# Shaping a nanobody against a bacterial cupin domain-containing protein

The target, a bacterial cupin domain-containing protein: MTSAYMQYPTGLDFCPLLEGLERDHCQCPHWGYVIEGSIRVNYEDGTEEVVGAGEIYYWPSGHTVFVEEAVKMVEFSPHDQMSQVLAHVVGKL

The starting nanobody: QVQLVESGGGLVQAGGSLRLSCAASGSDFDFFIAGWYRQAPGKQRELVAAIFSNGYEYYADSVKGRFTLSRDNAKNTVYLQMNSLKPEDTAVYYCNVYYLDKYWGQGTQVTVSS

Here is the predicted structure of the unmutated complex.
Amino acid sequence: MTSAYMQYPTGLDFCPLLEGLERDHCQCPHWGYVIEGSIRVNYEDGTEEVVGAGEIYYWPSGHTVFVEEAVKMVEFSPHDQMSQVLAHVVGKL
Amino acid sequence: QVQLVESGGGLVQAGGSLRLSCAASGSDFDFFIAGWYRQAPGKQRELVAAIFSNGYEYYADSVKGRFTLSRDNAKNTVYLQMNSLKPEDTAVYYCNVYYLDKYWGQGTQVTVSS
Repeated sequence: MTSAYMQYPTGLDFCPLLEGLERDHCQCPHWGYVIEGSIRVNYEDGTEEVVGAGEIYYWPSGHTVFVEEAVKMVEFSPHDQMSQVLAHVVGKL
Repeated sequence: QVQLVESGGGLVQAGGSLRLSCAASGSDFDFFIAGWYRQAPGKQRELVAAIFSNGYEYYADSVKGRFTLSRDNAKNTVYLQMNSLKPEDTAVYYCNVYYLDKYWGQGTQVTVSS
């Protein structure tokens, strides 16, 4: 497991960054806590949820995210899976 | 609009070191990912190293252990420390920033002589 403190700007959309991964979604599960801001997660089955300040979250395999309001958050993820996702994201730039 | 200014390129002997800087202009600058790409004549541009706002760092295999990224958030600047330089590191180095869109600098030439 690895942990990270993250700050993402309003409007950041991971959908185009995750294209090319399995089913075009992040397959790395995440556990975390949103300190401020809000983030919308979309699942492969078409459901979505919004996680705001003061909320704990669990995002299983098969998700994309969109930052509705600039977030500060702490997140825990399996190290190898997270590293693979971030290496993929960097290649989309 | 974001503008990026690279500096620190030049001519160096093999085995030497250079430190590249990428400073962002404007008080509105913010980034999700910042990185360095390089392009040698006749070759495709390749990713050298990148840093995420969460502190995750990526290095191409060809530069691991020789190149080190760092950032100074107060100055909106990202640095690339290049050690143990080789002639094959010769290229134009481009700073890249992703903030809702991609932004590129104009590049700085690094030439490593044997």

Residues are numbered sequentially along each chain, without an antibody numbering scheme. All structures and binding effects here are computed, and none is measured.

The site on the target includes a strand (A4 to Y8), a loop (P9 to L12), helical residues F14 and L17, and a helix bearing L86, A87, V89 and V90, shortly before the terminal L93. The nanobody's CDR1 and CDR3 lie mainly against the loop and L93, while CDR2 spans the strand and the L86–V90 helix.

Each mutant is compared with the parent sequence, meaning the best design so far.

## 1. F52S

Following F52S, the complex shows severely impaired predicted binding. The nanobody's F52, in CDR2, rests against the target's L86, V89 and V90. Serine is small and polar, and the mutant cannot be placed reliably on the target. The likely cost is leaving this hydrophobic helix face uncovered.

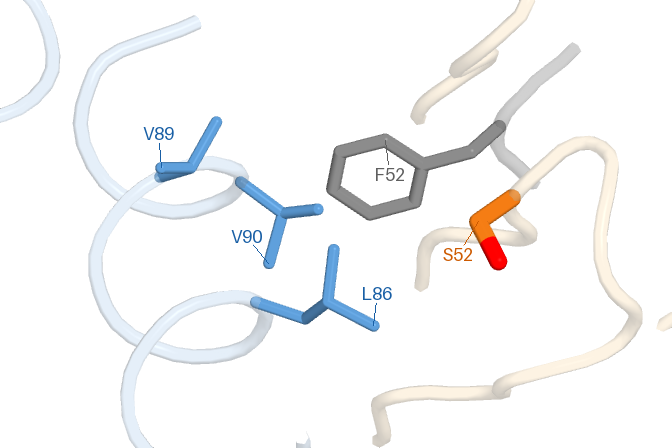
F52S beside target L86, V89 and V90, with the old side chain gray, the new one orange and target residues blue. Throughout, dashed lines are the polar contacts of just the one model drawn; the discussion ignores those that don't recur across predictions.

## 2. I33T+F52Y

Incorporating I33T+F52Y is predicted to reduce affinity. In the parent sequence, I33 of CDR1 meets the target's L93 while F52 covers the helix. Both replacements bring a hydroxyl to a nonpolar contact, which may be unfavorable. The mutant's binding mode is uncertain, and the two effects cannot be separated.

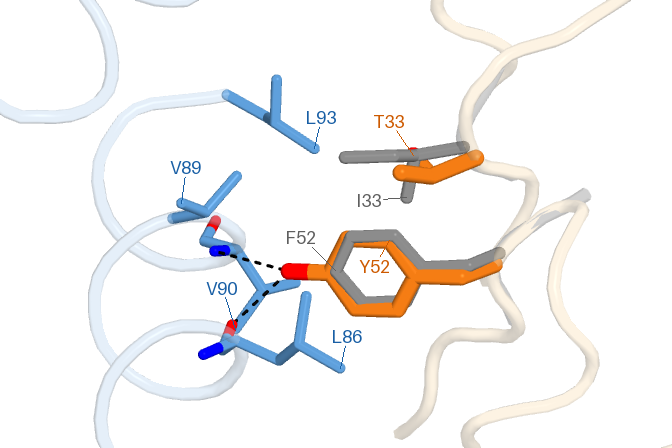
I33T+F52Y with target L86, V89, V90 and L93.

## 3. Y58L

As a variant of the parent sequence, Y58L is a stronger predicted binder. Tyrosine at this CDR2 position touches the target's V90, whereas leucine reaches both A87 and V90. A compact aliphatic side chain may fit these small nonpolar residues better.

Contacts shift elsewhere too. The nanobody's Y56 gains target H79 and M82, while its L47 loses V90, its F52 loses V89, and its Y37 gives up a hydrogen bond to the L93 backbone. Y58L is carried forward in the parent sequence.

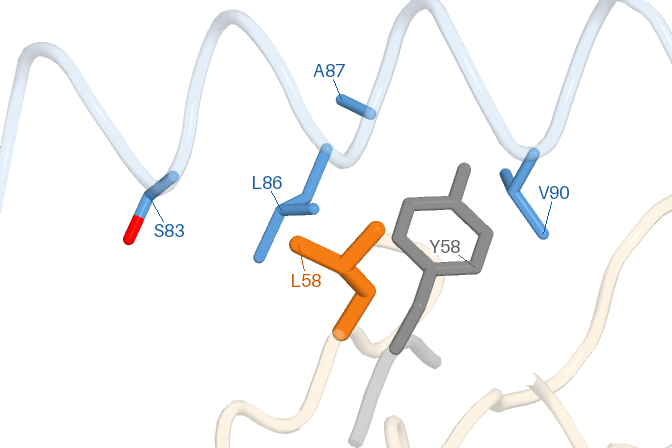
Y58L with target S83, L86, A87 and V90.

## 4. F32V+F52I

Modelled binding, given F32V+F52I, drops. The nanobody's F32, in CDR1, sits against the target's Y8, L12 and F14. Valine keeps Y8 and L12 but trades F14 for P9. Isoleucine at 52 still meets target L86 and V90. Both replacements remain hydrophobic, so the loss may reflect the missing breadth of the aromatic rings, at either position or both.

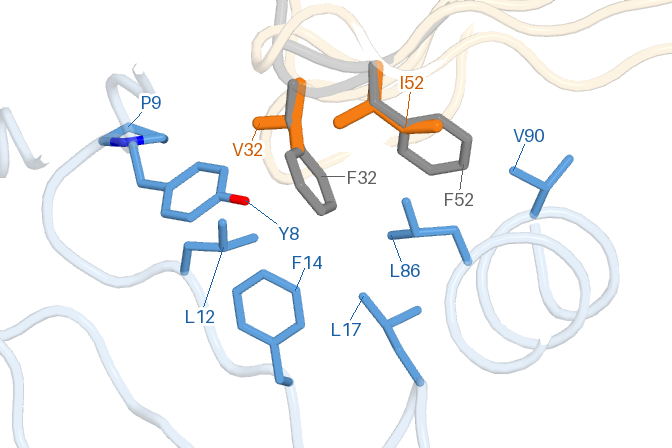
F32V+F52I with target Y8, P9, L12, F14, L86 and V90.

## 5. S53R

The S53R mutant is expected to associate far less readily than the parent sequence. S53 of CDR2, which hydrogen-bonds to the target's Q7 backbone in the starting model, only grazes the Y5–Y8 strand in the current parent. Arginine leans against Q7. The contacts do not explain so large a loss, though a long, charged side chain may be hard to accommodate beside the strand.

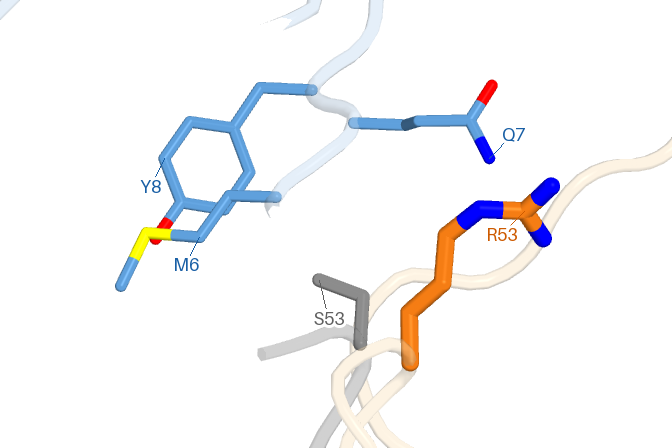
S53R with target M6, Q7 and Y8.

## 6. N54M

Consider N54M, which worsens predicted binding. Asparagine at this CDR2 position contacts the target's M6, and methionine extends to A4 as well. Elsewhere, the nanobody's L47 regains V90 and its Y56 loses H79. These changes offer no clear cause, but they show that a wider hydrophobic reach does not guarantee a better design.

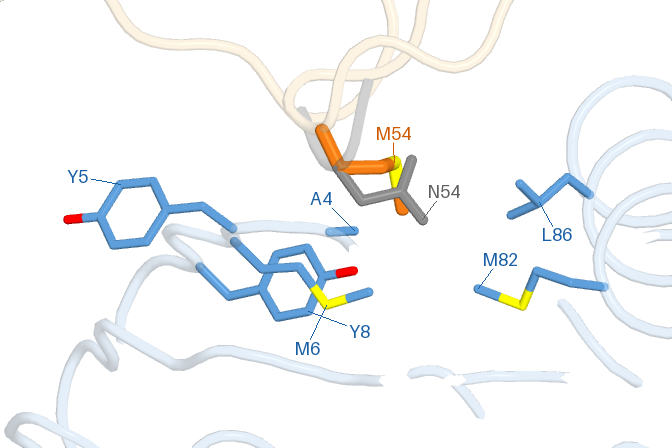
N54M with target A4, M6 and Y8.

## 7. S53D+Y98K

Following S53D+Y98K, the modelled complex shows greatly impaired binding. The pair puts a negative charge beside the target's strand and a positive one in CDR3, where Y98 lies against target L93. No dependable arrangement emerges. Lysine seems a poor substitute for a ring next to leucine, but this mutant alone cannot assign the loss.

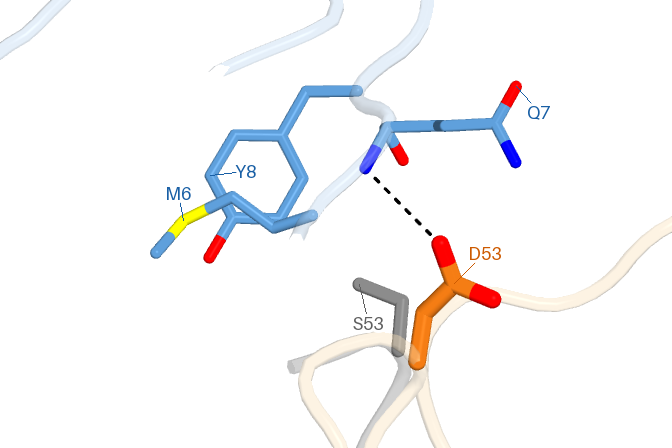
S53D with target M6, Q7 and Y8.

## 8. Y56V

Incorporating Y56V is expected to lower affinity. In the parent sequence, Y56 of CDR2 stretches across the target's H79, M82, S83 and L86. Valine retains only L86. It suits leucine chemically, but is probably too short to cover the surface as tyrosine does.

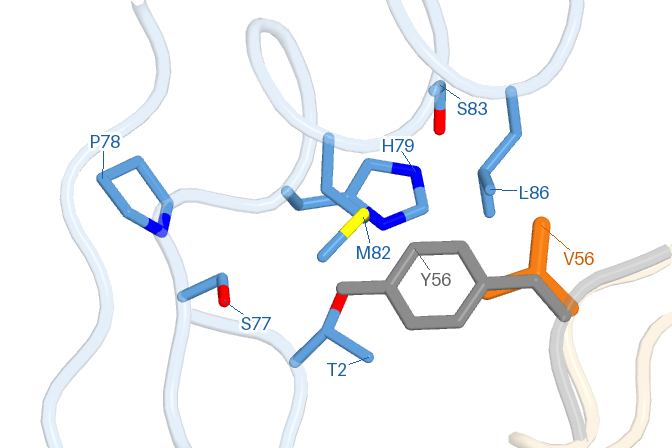
Y56V with target H79, M82, S83 and L86.

## 9. S53Y

S53Y is a much weaker predicted binder than the parent sequence. A large ring replaces the serine that skims the target's Y5–Y8 strand, and the mutant has no well-defined position on the target. Together with S53R, this suggests little room for bulk at 53.

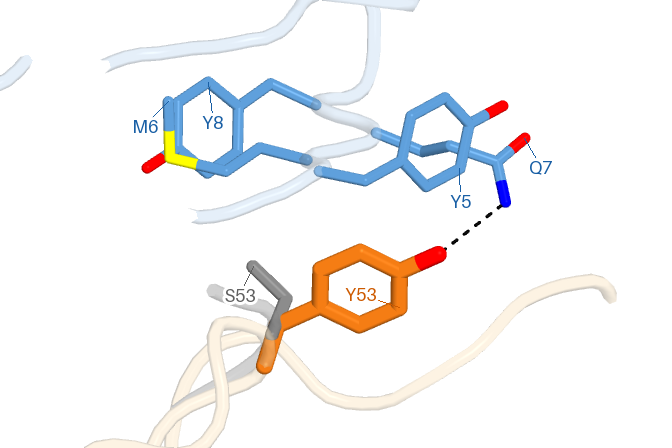
S53Y with target Y5, M6, Q7 and Y8.

## 10. N54I+Y56L

With N54I+Y56L, computed binding falls sharply. The parent's N54 touches target M6, and its Y56 reaches from H79 to L86. The mutant's placement is too uncertain to yield new contacts. Losing the ring at 56 may hurt as it appears to in Y56V, and β-branched isoleucine may strain the CDR2 turn, but neither replacement is tested alone.

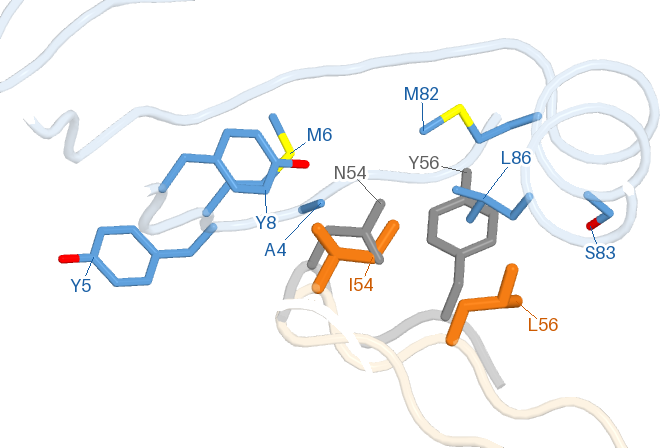
N54I+Y56L with target M6, M82, S83 and L86.

## 11. S53D

The S53D mutant is predicted to associate about as readily as the parent sequence. Where serine only brushes the strand, aspartate forms a hydrogen bond to the target's Q7 backbone. The price of partly shielding a charge from water may cancel that gain.

Since S53D is tolerated alone, the loss in mutant 7 points to Y98K, by itself or in combination. The parent sequence keeps S53.

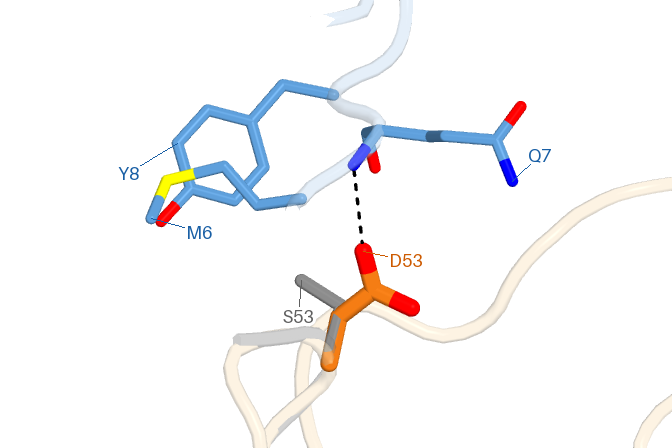
S53D with target M6, Q7 and Y8.

## 12. F32W+Y56T

Consider F32W+Y56T, which weakens modelled binding. Tryptophan keeps the contacts of F32 with target Y8, L12 and F14, and adds L17. Threonine at 56, like valine, retains only L86. The nanobody's K102, in CDR3, also loses its hydrogen bond to the target's L93 backbone. The shorter residue at 56 could account for the decline, so the value of tryptophan at 32 remains open.

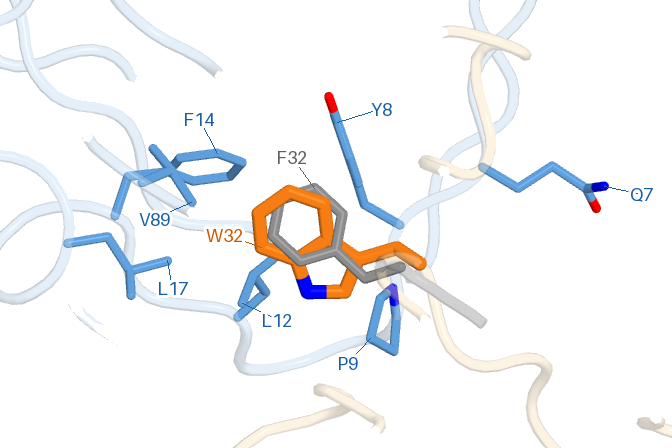
F32W with target Y8, L12, F14 and L17.

## 13. S53P+Y98F

Following S53P+Y98F, predicted binding is heavily impaired, and the complex cannot be modelled with confidence. Proline constrains the CDR2 backbone beside the target's strand, while phenylalanine removes only the hydroxyl from the ring that meets target L93. Proline is chemically the more drastic replacement, although this pair cannot establish it as the cause.

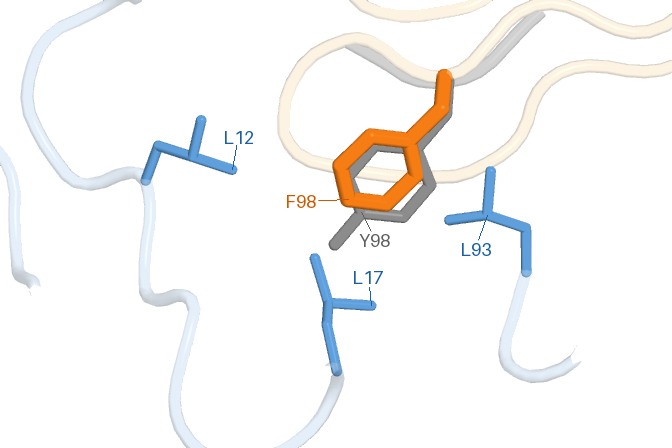
Y98F with target L12, L17 and L93.

## 14. F52L

Incorporating F52L reduces predicted affinity. Phenylalanine contacts the target's L86 and V90, whereas leucine holds only L86. The nanobody's L47 and A50 now touch V90, evidently without making up the difference. Considered with F52S, this suggests that position 52 needs a broad side chain as well as a nonpolar one.

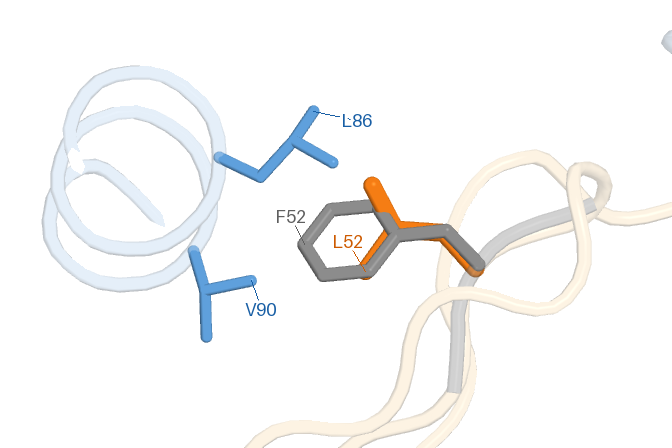
F52L with target L86 and V90.

## 15. Y56N

Relative to the parent sequence, Y56N is a weaker binder in the model. Asparagine keeps target L86 but loses H79, M82 and S83. Polar asparagine and nonpolar valine thus give up the same contacts and both fare worse, which suggests that tyrosine's size matters more than polarity here.

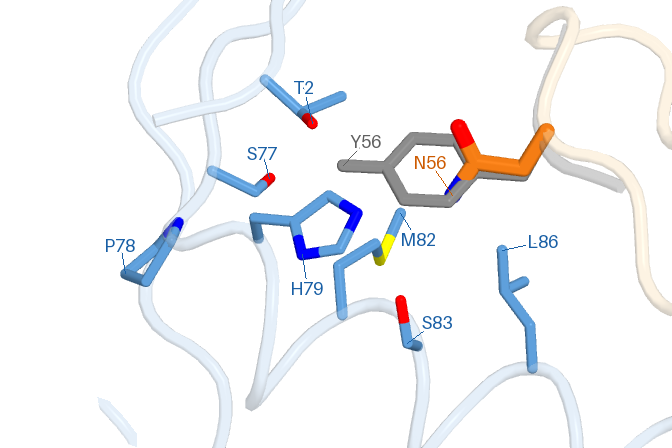
Y56N with target H79, M82, S83 and L86.

## 16. S53P

Predicted binding, given S53P alone, drops steeply. Proline stays in faint contact with the target's Y5 and M6 but no longer brushes Q7 or Y8. Such small changes hardly explain the result. Proline's rigid ring and lack of a backbone NH may instead disturb the CDR2 turn. This replacement is enough to account for mutant 13, leaving the effect of Y98F unknown.

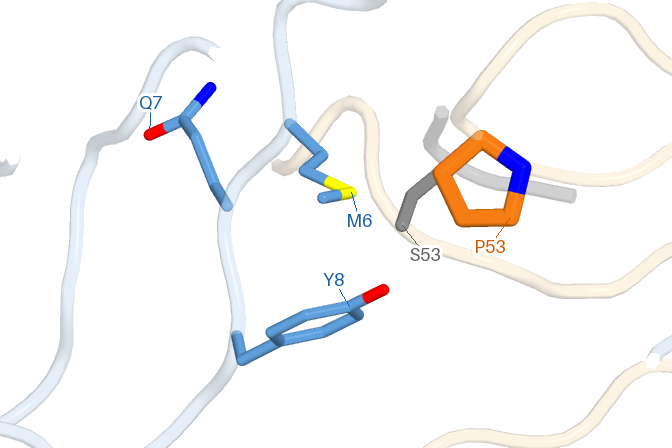
S53P with target M6, Q7 and Y8.

## 17. F32L+F52N

The F32L+F52N mutant is expected to associate much less readily than the parent sequence, and its location on the target is unresolved. It removes the ring facing target Y8, L12 and F14 along with the ring facing L86 and V90. A polar residue at 52 recalls F52S and could be sufficient, but leucine at 32 may contribute.

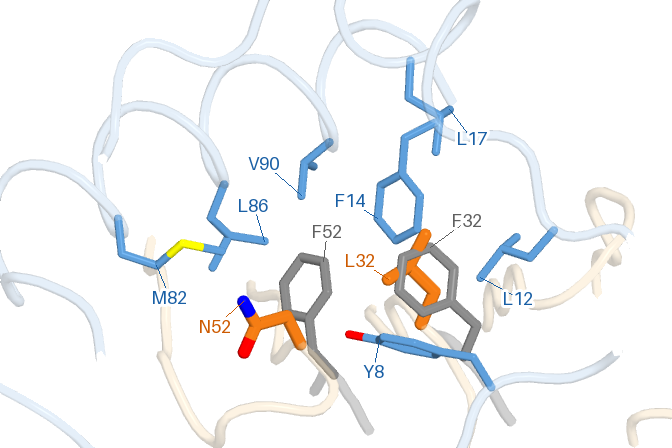
F32L+F52N with target Y8, L12, F14, L86 and V90.

## 18. N54F+Y99S

Consider N54F+Y99S, which improves predicted binding. Where N54 touches only the target's M6, phenylalanine contacts A4, M6, Y8 and L86, bridging strand and helix. In CDR3, serine at 99 gives up tyrosine's contact with target P9 and only skims L12. The nanobody's L47 and A50 gain V90 and its F52 recovers V89, while Y56 loses H79.

The bridge is a plausible source of the gain, since methionine at 54 reaches neither Y8 nor L86 and does not help. Still, neither replacement is isolated, so the credit belongs to the pair. Both are carried forward.

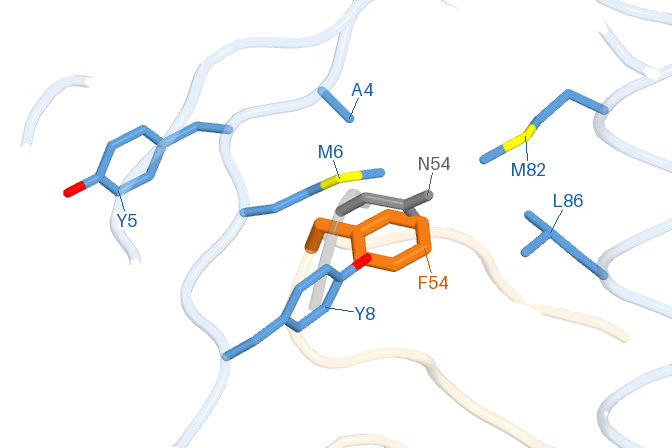
N54F with target A4, M6, Y8 and L86.

## The final design

The best design overall is N54F+Y58L+Y99S: QVQLVESGGGLVQAGGSLRLSCAASGSDFDFFIAGWYRQAPGKQRELVAAIFSFGYELYADSVKGRFTLSRDNAKNTVYLQMNSLKPEDTAVYYCNVYSLDKYWGQGTQVTVSS

It is predicted to bind far better than the starting nanobody, with moderate confidence in the modelled interface.

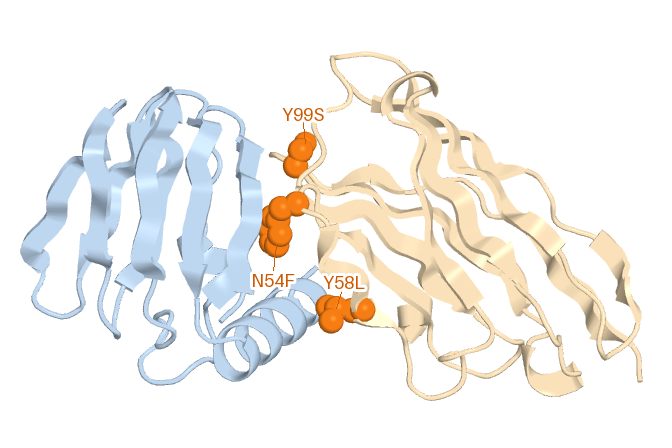
The whole final complex, with the target pale blue, the nanobody pale orange and the replaced side chains as orange spheres.

## What this target wants from a binder

The predictions favor broad hydrophobic coverage, led by CDR2. The nanobody's F52 covers target L86, V89 and V90, and L58 fits against A87 and V90. F54, accompanied by S99, links the target's strand to L86. Tyrosine is preferred at 56, although the final model keeps only its contact with L86.

Beyond CDR2, F32 meets target Y8, L12 and F14, and L100 lies along the P9–L12 loop. I33, Y98 and K102 surround target L93, with K102 hydrogen-bonded to its backbone. These positions are tested only in pairs or not at all, so their preferences are less certain.

At 53, the predictions favor a small polar residue, serine or aspartate, and argue strongly against arginine, tyrosine and proline. They also discourage smaller or more polar residues at 52, short ones at 56, methionine at 54 and probably lysine at 98.